Engineer: The target is the host attachment protein from Piscirickettsiaceae.

Target sequence: MKPVWILIADSSRARIFTAENSVAELVEIESLNHSEGRLLDQDLTSDQLGRSKESDGSSGHSYVGEIDPKEQENIHFAKRVTQHLCHELNLNKFENLFVVASPAFLGALRSACSNQLKKHIAFSLNKNVVTKTPEQIRSYLPVSLLT

Starting binder sequence: SLTKEDRELIRALTKGLGGDKKAKKKAKKLVKKFRKENPDDADKVLEVMNALDDFLEANGLYEKAISVAKIQVAIAENPDKKDLFYDYIEREFQ

Here is the predicted structure of the unmutated complex.
């Protein structure tokens, strides 16, 4: 019987646990940190560079899309996490995945999931418990980890 | 997202579950209204319960927060079980 994998995440951190069977203790096998830089595009663009040189070109369309840095970080990190999980799924490391993630990040995870990975998600819950102990995390998972 | 009425419900539930008898009466009224306004909306129930879980924990009501967490899981597994929330509140407020 393949072990169950459990993803516990928010936009900054993803913790992956295994359980050998439906009632086994959770064992953390991996921790992924979103290496968000302190470099914000706003800090670079808030520089007063070119203030006296800038002509009035406001009539042109700017296609520098407004990007919510938080949403962009969520999307990028979610892709890293789901690509990792899909890789491990293809290596037959797990069959069933249980997901508990912050509301904002769970949406990003679902959007980034391939159809193959989605078929293996047995449970999901919108809750940020990424800082909790394995014992506390267990309270946010089904009583039996079989389904 | 949580409405102003949802936040009032959550505050009343937290205080009522903590033993405040006036808050218990208020929570009973607000729960009835909430149930009537959201009769088939398990996602809304889960949203309120997520916040209630946080408020219970923040107020040191750890065993009640665990109970709420387990009900969240049951409803997430099967949305048809959304009435477990209401059954829990009824039992706690007897």
């Amino acid at each position: 019987m393949k072990p169950v994998w459990i993803l516990i995440a928010d936009s900054s951190r993803a913790r992956i646990f295994t359980a050998e069977n439906s009632v086994a203790e959770l064992v953390e096998i991996e921790s992924l940190n979103h290496s968000e830089g302190r470099l914000l595009d706003q800090d670079l663009t808030s520089d007063q560079l070119g203030r006296s040189k800038e002509s009035d070109g406001s009539s042109g369309h700017s296609y520098v899309g407004e990007i919510d840095p938080k949403e962009q970080e969520n999307i990028h990190f979610a892709k890293r996490v789901t690509q990792h999980l899909c890789h491990e799924l293809n290596l037959n490391k797990f069959e069933n995945l249980f997901v508990v993630a912050s509301p904002a990040f769970l949406g990003a995870l679902r959007s980034a999931c391939s159809n193959q990975l989605k078929k293996h998600i047995a449970f999901s819950l919108n809750k940020n418990v990424v800082t909790k102990t394995p014992e506390q995390i267990r309270s946010y998972l089904p009583v039996s980890l079989l389904t | 997202s949580l409405t102003k009425e949802d936040r009032e419900l959550i505050r009343a539930l937290t205080k009522g579950l903590g033993g405040d008898k006036k808050a218990k009466k208020k929570a009973k009224k607000l729960v009835k209204k909430f149930r009537k306004e959201n009769p088939d909306d398990a996602d809304k129930v889960l949203e309120v319960m997520n916040a209630l879980d946080d408020f219970l924990e923040a107020n040191g009501l750890y065993e009640k927060a665990i109970s709420v967490a387990k009900i969240q899981v049951a409803i997430a597994e099967n949305p048809d079980k959304k009435d477990l929330f209401y059954d829990y509140i009824e039992r706690e407020f007897q």

Analyst: Every structure and binding outcome here is a computed prediction, not a measurement.

Engineer: The first candidate is K70→R in binder helix 4, where the lysine only grazes target S139. Could you check whether this gives the target a stronger partner than the starting design?

Analyst: Yes, a stronger partner is predicted. The arginine rests against target S139 and hydrogen-bonds to the backbone of R138, S139 and L141. Its broad guanidinium group probably reaches backbone oxygens that lysine cannot engage together. R70 is carried forward.

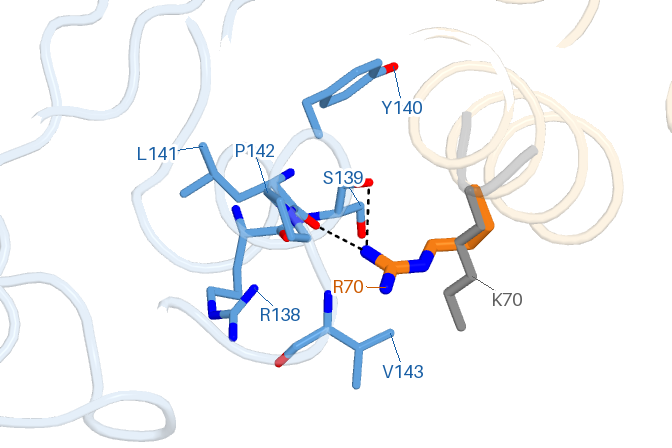
K70→R near target R138, S139 and L141, with the old side chain gray, the new one orange and target residues blue. These views use one predicted model apiece and draw its polar contacts as dashes; the discussion ignores those that don't recur across predictions.

Engineer: Next is N50→R + E77→Q. Binder N50, in helix 3, hydrogen-bonds to target K127, while E77, in helix 4, lies against target F123 and P142. Does this pair improve binding, or is it a liability?

Analyst: It improves predicted binding. R50 keeps a bond from its own backbone to target K127, bonds to the backbone of N126, and lies along P103, N126 and K127. Q77 keeps the same neighbors. Wider contact at 50 or less charge beside nonpolar rings could be responsible. Both changes stay.

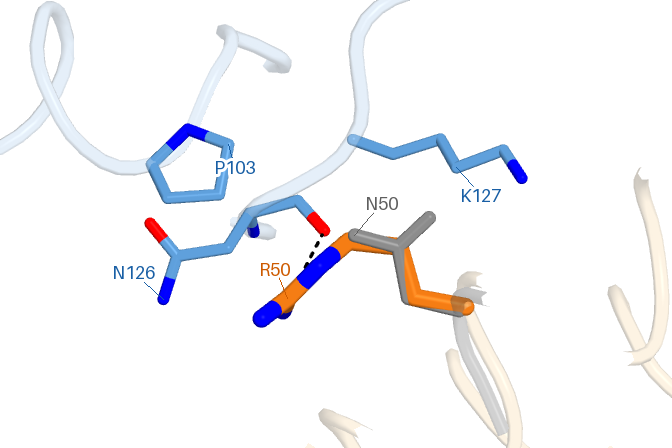
N50→R beside target P103, N126 and K127.

Engineer: Consider R50→Y + D53→Y. R50 contacts target P103, N126 and K127. D53, also in helix 3, forms a salt bridge with target K127 and both touches and hydrogen-bonds to Y140. Would you expect the tyrosines to help this binder engage the target?

Analyst: No, they should hinder engagement severely. No reliable binding arrangement emerges, so the new contacts are unknown. Losing the aspartate's charge pairing is a plausible cause, though either ring could also crowd the interface.

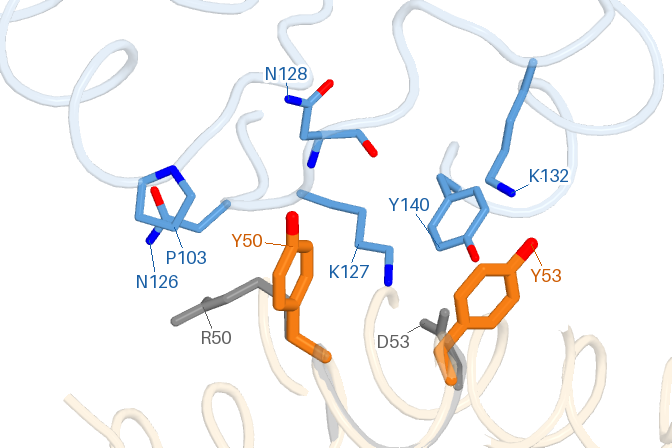
R50→Y + D53→Y overlaid on the earlier design's pose, near target N126, K127 and Y140.

Engineer: R50→Y + Q77→F replaces that same arginine, plus the glutamine beside target F123 and P142. I'd welcome your opinion on whether this pushes affinity up or down.

Analyst: Far down, in the prediction, and the binder cannot be placed with confidence. Tyrosine at 50 is shared with the previous candidate, which makes it suspect, but neither candidate isolates it.

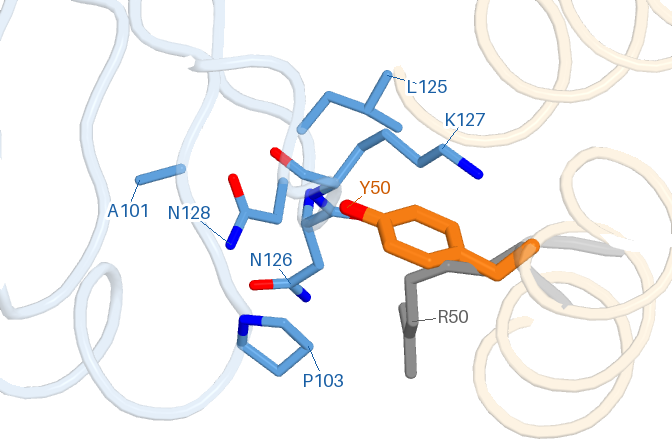
R50→Y overlaid on the earlier design's pose, near target P103, N126 and K127.

Engineer: In binder helix 4, I66 brushes target S139 and A69 sits against target Y140. What is the expected affinity change for I66→T + A69→R?

Analyst: A large decrease. R69 touches and hydrogen-bonds to target S139 and Y140, while T66 makes no lasting contact. However, binder D53 loses its hold on target Y140, and binder V73 loses target L141. The long arginine may disturb a close fit, though the threonine could contribute.

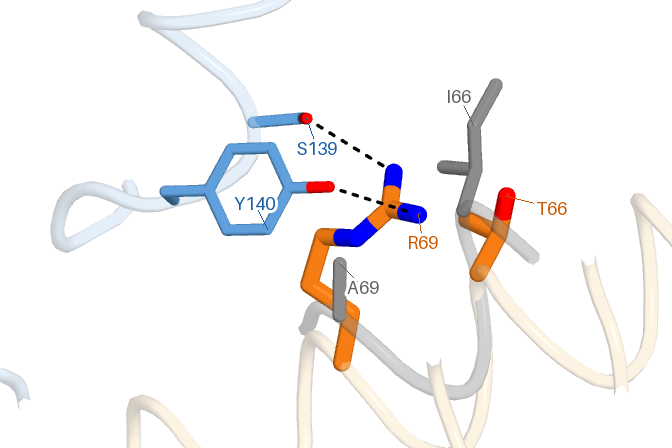
I66→T + A69→R beside target S139 and Y140.

Engineer: Now D53→E + R70→K. D53 links target K127 and Y140, and in the best design so far R70 only skims target S139. Does this give the target a stronger partner?

Analyst: No, a much weaker one is predicted, with no dependable placement. Both charges are preserved, so geometry probably matters: glutamate may overreach where aspartate fits, and the lysine undoes an earlier gain.

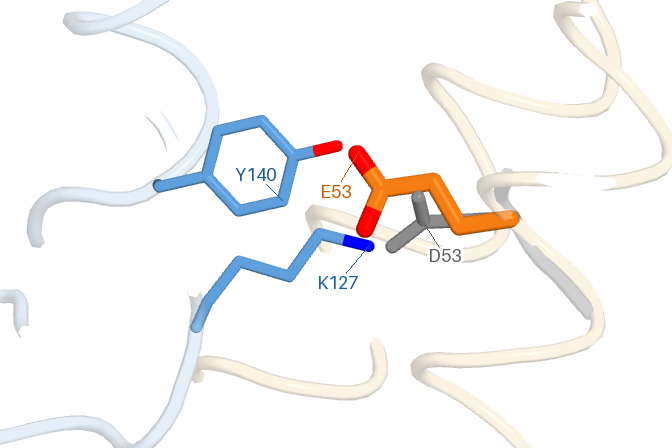
D53→E overlaid on the earlier design's pose, beside target K127 and Y140.

Engineer: D53→V + E57→D alters the helix 3 residues that form salt bridges with target K127 and K132, respectively. Does it improve binding, or is it a liability?

Analyst: It's a serious predicted liability, and the complex is too uncertain to read contacts from. Valine cannot supply the aspartate's polar bonds, and a shorter acid at 57 may fall short of target K132. Either could explain the drop.

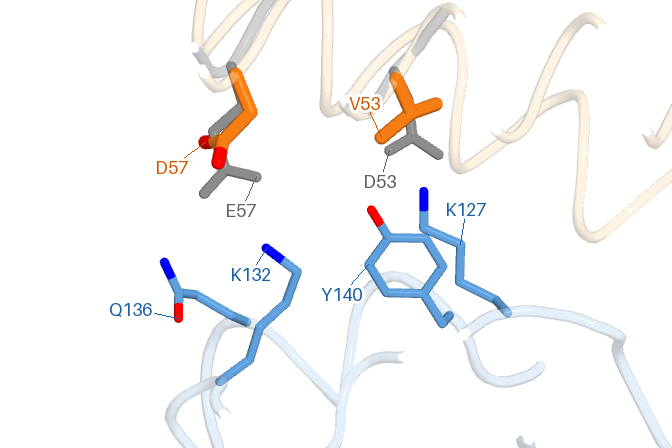
D53→V + E57→D overlaid on the earlier design's pose, near target K127, K132 and Y140.

Engineer: Binder R70 lightly touches target S139, and Q77 leans on target F123 and P142. Would you expect R70→T + Q77→V to help engagement?

Analyst: No, it should hinder engagement greatly, and no trustworthy bound structure emerges. Both replacements are short and branch near the backbone, which may cost reach and destabilize helix 4.

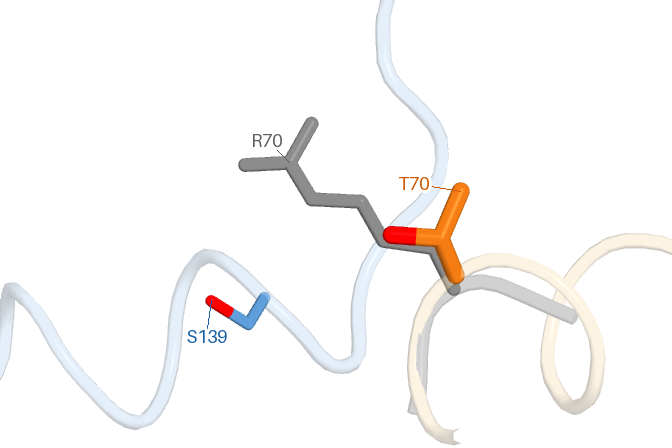
R70→T overlaid on the earlier design's pose, beside target S139.

Engineer: Take R50→S + Q72→M. R50 spans target P103, N126 and K127, while Q72, in helix 4, has only glancing contact with target L125, K127 and Y140. In your opinion, does affinity go up or down?

Analyst: Up, according to the prediction. S50 hydrogen-bonds to target K127 through both backbone and side chain, and M72 just brushes target L125 and K127. A small hydroxyl may suit that lysine better than another positive charge, or methionine may favor the nearby leucine. The contacts don't settle which. Both changes join the best design so far.

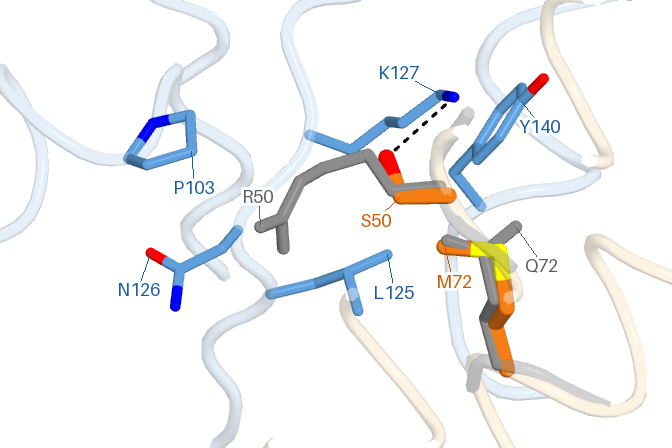
R50→S + Q72→M near target L125, N126 and K127.

Engineer: Binder D53 bonds to target K127 and Y140, and M72 sits at the fringe of target L125 and K127. What affinity change is expected for D53→Y + M72→E?

Analyst: A steep decrease, with no credible docking arrangement. Every candidate replacing D53 has fared badly, suggesting that its short acidic side chain matters, although another change always accompanies it. Here, a charge near target L125 might also hurt.

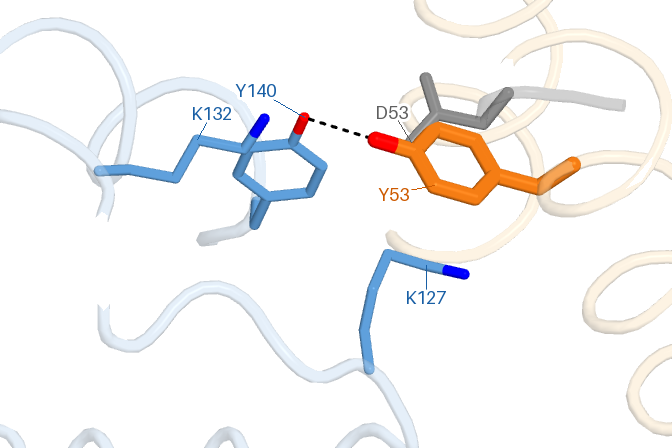
D53→Y near target K127, K132 and Y140.

Engineer: V73→A trims a helix 4 residue nestled among target F123, Y140, L141 and P142. Could you check whether it makes a stronger partner than the best design so far?

Analyst: No, an equivalent one is predicted. A73 loses target P142 but keeps the others. Meanwhile, binder A69 gains contact with target S139, and binder R70 forms a backbone-to-backbone hydrogen bond with that serine. These gains may offset the loss. V73 is retained.

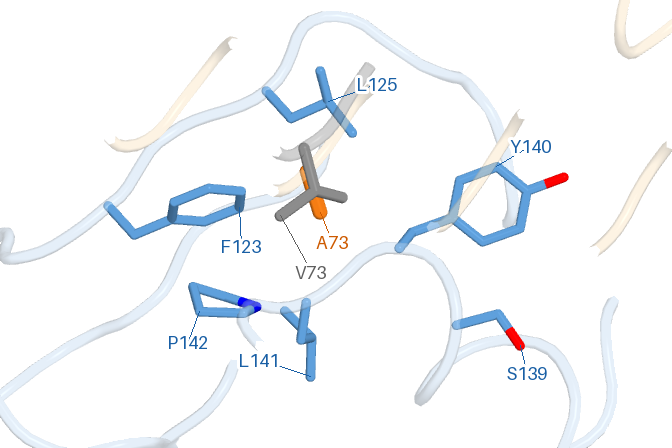
V73→A among target F123, Y140, L141 and P142.

Engineer: In helix 4, binder A76 meets target F123, and Q77 meets both F123 and P142. Is A76→W + Q77→W an improvement or a liability?

Analyst: It's a major liability in the model. W76 spreads across the target strand from F123 to N126 and hydrogen-bonds to the S124 backbone. W77 keeps only target P142, and binder M72 gains target Y140. The added contacts don't explain the decline, though such large rings may be hard to accommodate.

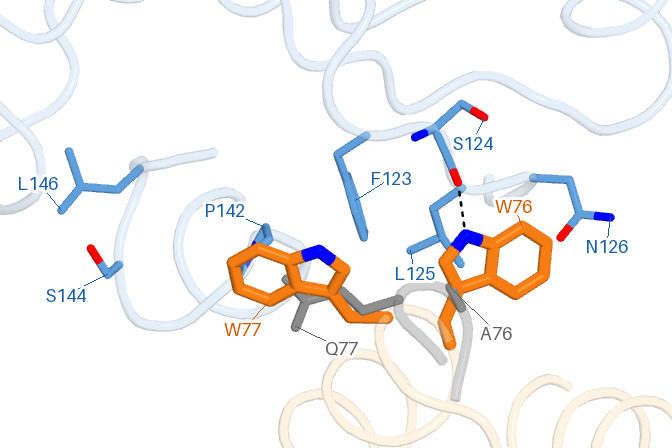
A76→W + Q77→W near target F123, S124, L125 and P142.

Engineer: S1→G + E63→K changes the binder's first residue and a helix 4 position, neither in sustained contact with the target. Would you expect it to help engagement?

Analyst: No, predicted engagement seems unaffected. The replacements also stay clear of the target, which probably explains why even a charge reversal is tolerated. Neither is kept.

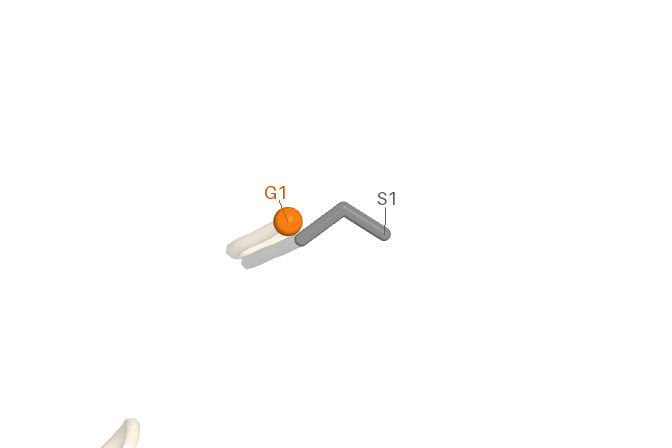
S1→G, with no target residue close enough to be drawn.

Engineer: N38→Y + D43→E involves a binder loop and helix 3, where neither original residue holds on to the target. I'd welcome your view on whether affinity moves up or down.

Analyst: Neither direction, it seems from the model. Neither new side chain finds a stable contact, so they likely have little influence on the interface. The best design so far stands.

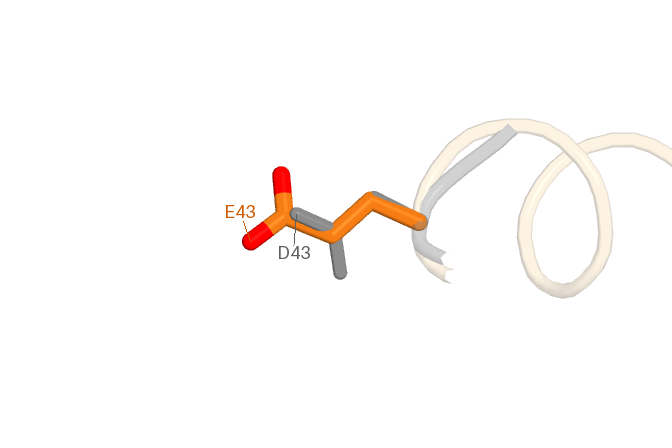
D43→E, with no target residue near enough to show.

Engineer: Binder D54, in helix 3, makes a salt bridge with target K127, and A76 rests on target F123. What is the expected affinity change for D54→E + A76→Y?

Analyst: A large decrease. E54 keeps the bridge, and Y76 covers target F123 to L125, bonding to the S124 backbone. Binder E57 gains a hydrogen bond to target Q136, and M72 settles against target K127 and Y140. Yet binder V73 loses target L141 and P142. The tyrosine may lever helix 4 off that patch, though E54 cannot be cleared of blame.

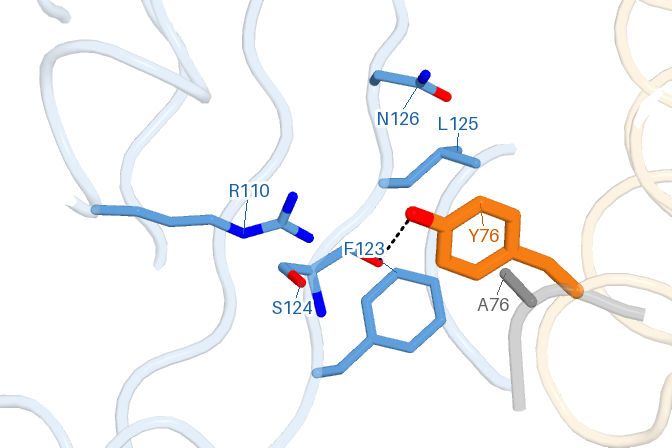
A76→Y beside target F123, S124 and L125.

Engineer: In F55→Y + Q77→E, the helix 3 phenylalanine has no persistent target contact, while the glutamine adjoins target F123 and P142. Does the target get a stronger partner?

Analyst: No, a comparable one is expected. Y55 stays off the interface and E77 keeps the same neighbors, so position 77 appears to tolerate a charge. That weakens the case for charge removal behind the earlier gain. Neither change is adopted.

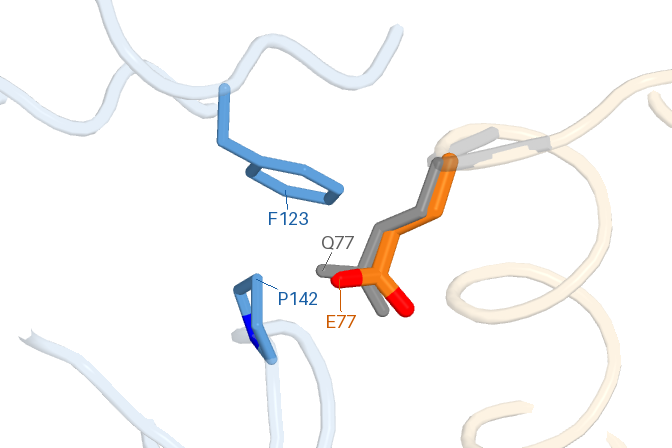
Q77→E beside target F123 and P142.

Engineer: Binder M72 grazes target L125 and K127, and A76 contacts target F123. Does M72→Y + A76→L improve binding, or is it a liability?

Analyst: It's a large predicted liability. Y72 presses on target L125, L76 still meets target F123, and binder D53 adds close contact with target K127, but binder V73 loses target L141. Extra bulk at either position may shift how helix 4 sits.

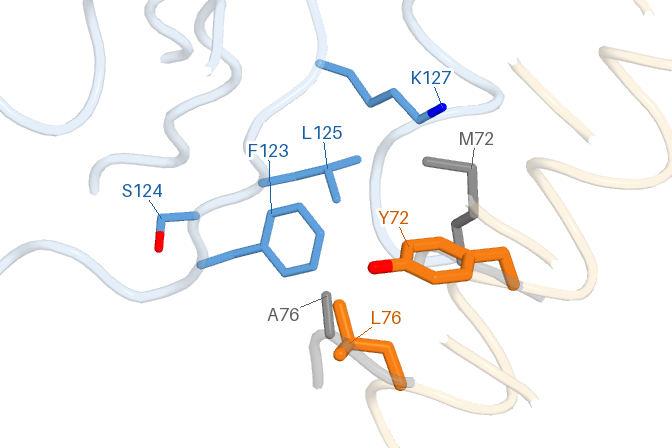
M72→Y + A76→L near target F123, L125 and K127.

Engineer: Which design comes out best overall?

Analyst: The one carrying N50→S + K70→R + Q72→M + E77→Q. It is predicted to bind far better than the start, with a confidently modeled interface.

Final sequence: SLTKEDRELIRALTKGLGGDKKAKKKAKKLVKKFRKENPDDADKVLEVMSALDDFLEANGLYEKAISVARIMVAIAQNPDKKDLFYDYIEREFQ

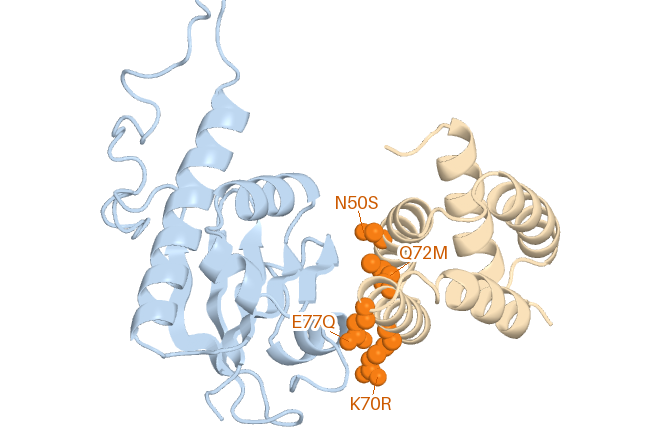
The whole final complex, with the target pale blue, the binder pale orange and side chains that differ from the start as orange spheres.

Engineer: What does this target want from a binder?

Analyst: The predictions favor an acidic face on helix 3. Binder D53 and D54 pair with target K127, D53 also bonds to target Y140, and E57 pairs with target K132. At 50, the best design has a small hydrogen-bonding serine, though arginine is also accommodated.

On helix 4, they favor compact nonpolar residues against target F123, Y140, L141 and P142: alanine at 69 and 76, and valine or alanine at 73. Arginine at 70 is the only change shown to help on its own. Methionine fits at 72, and glutamine or glutamate at 77.

They argue against replacing D53, putting tyrosine at 50, enlarging 69 or 76, or placing aromatics or valine at 77, although all these warnings come from paired changes. Extra contacts from bulky side chains seem to be worth less than preserving the close fit of both helices.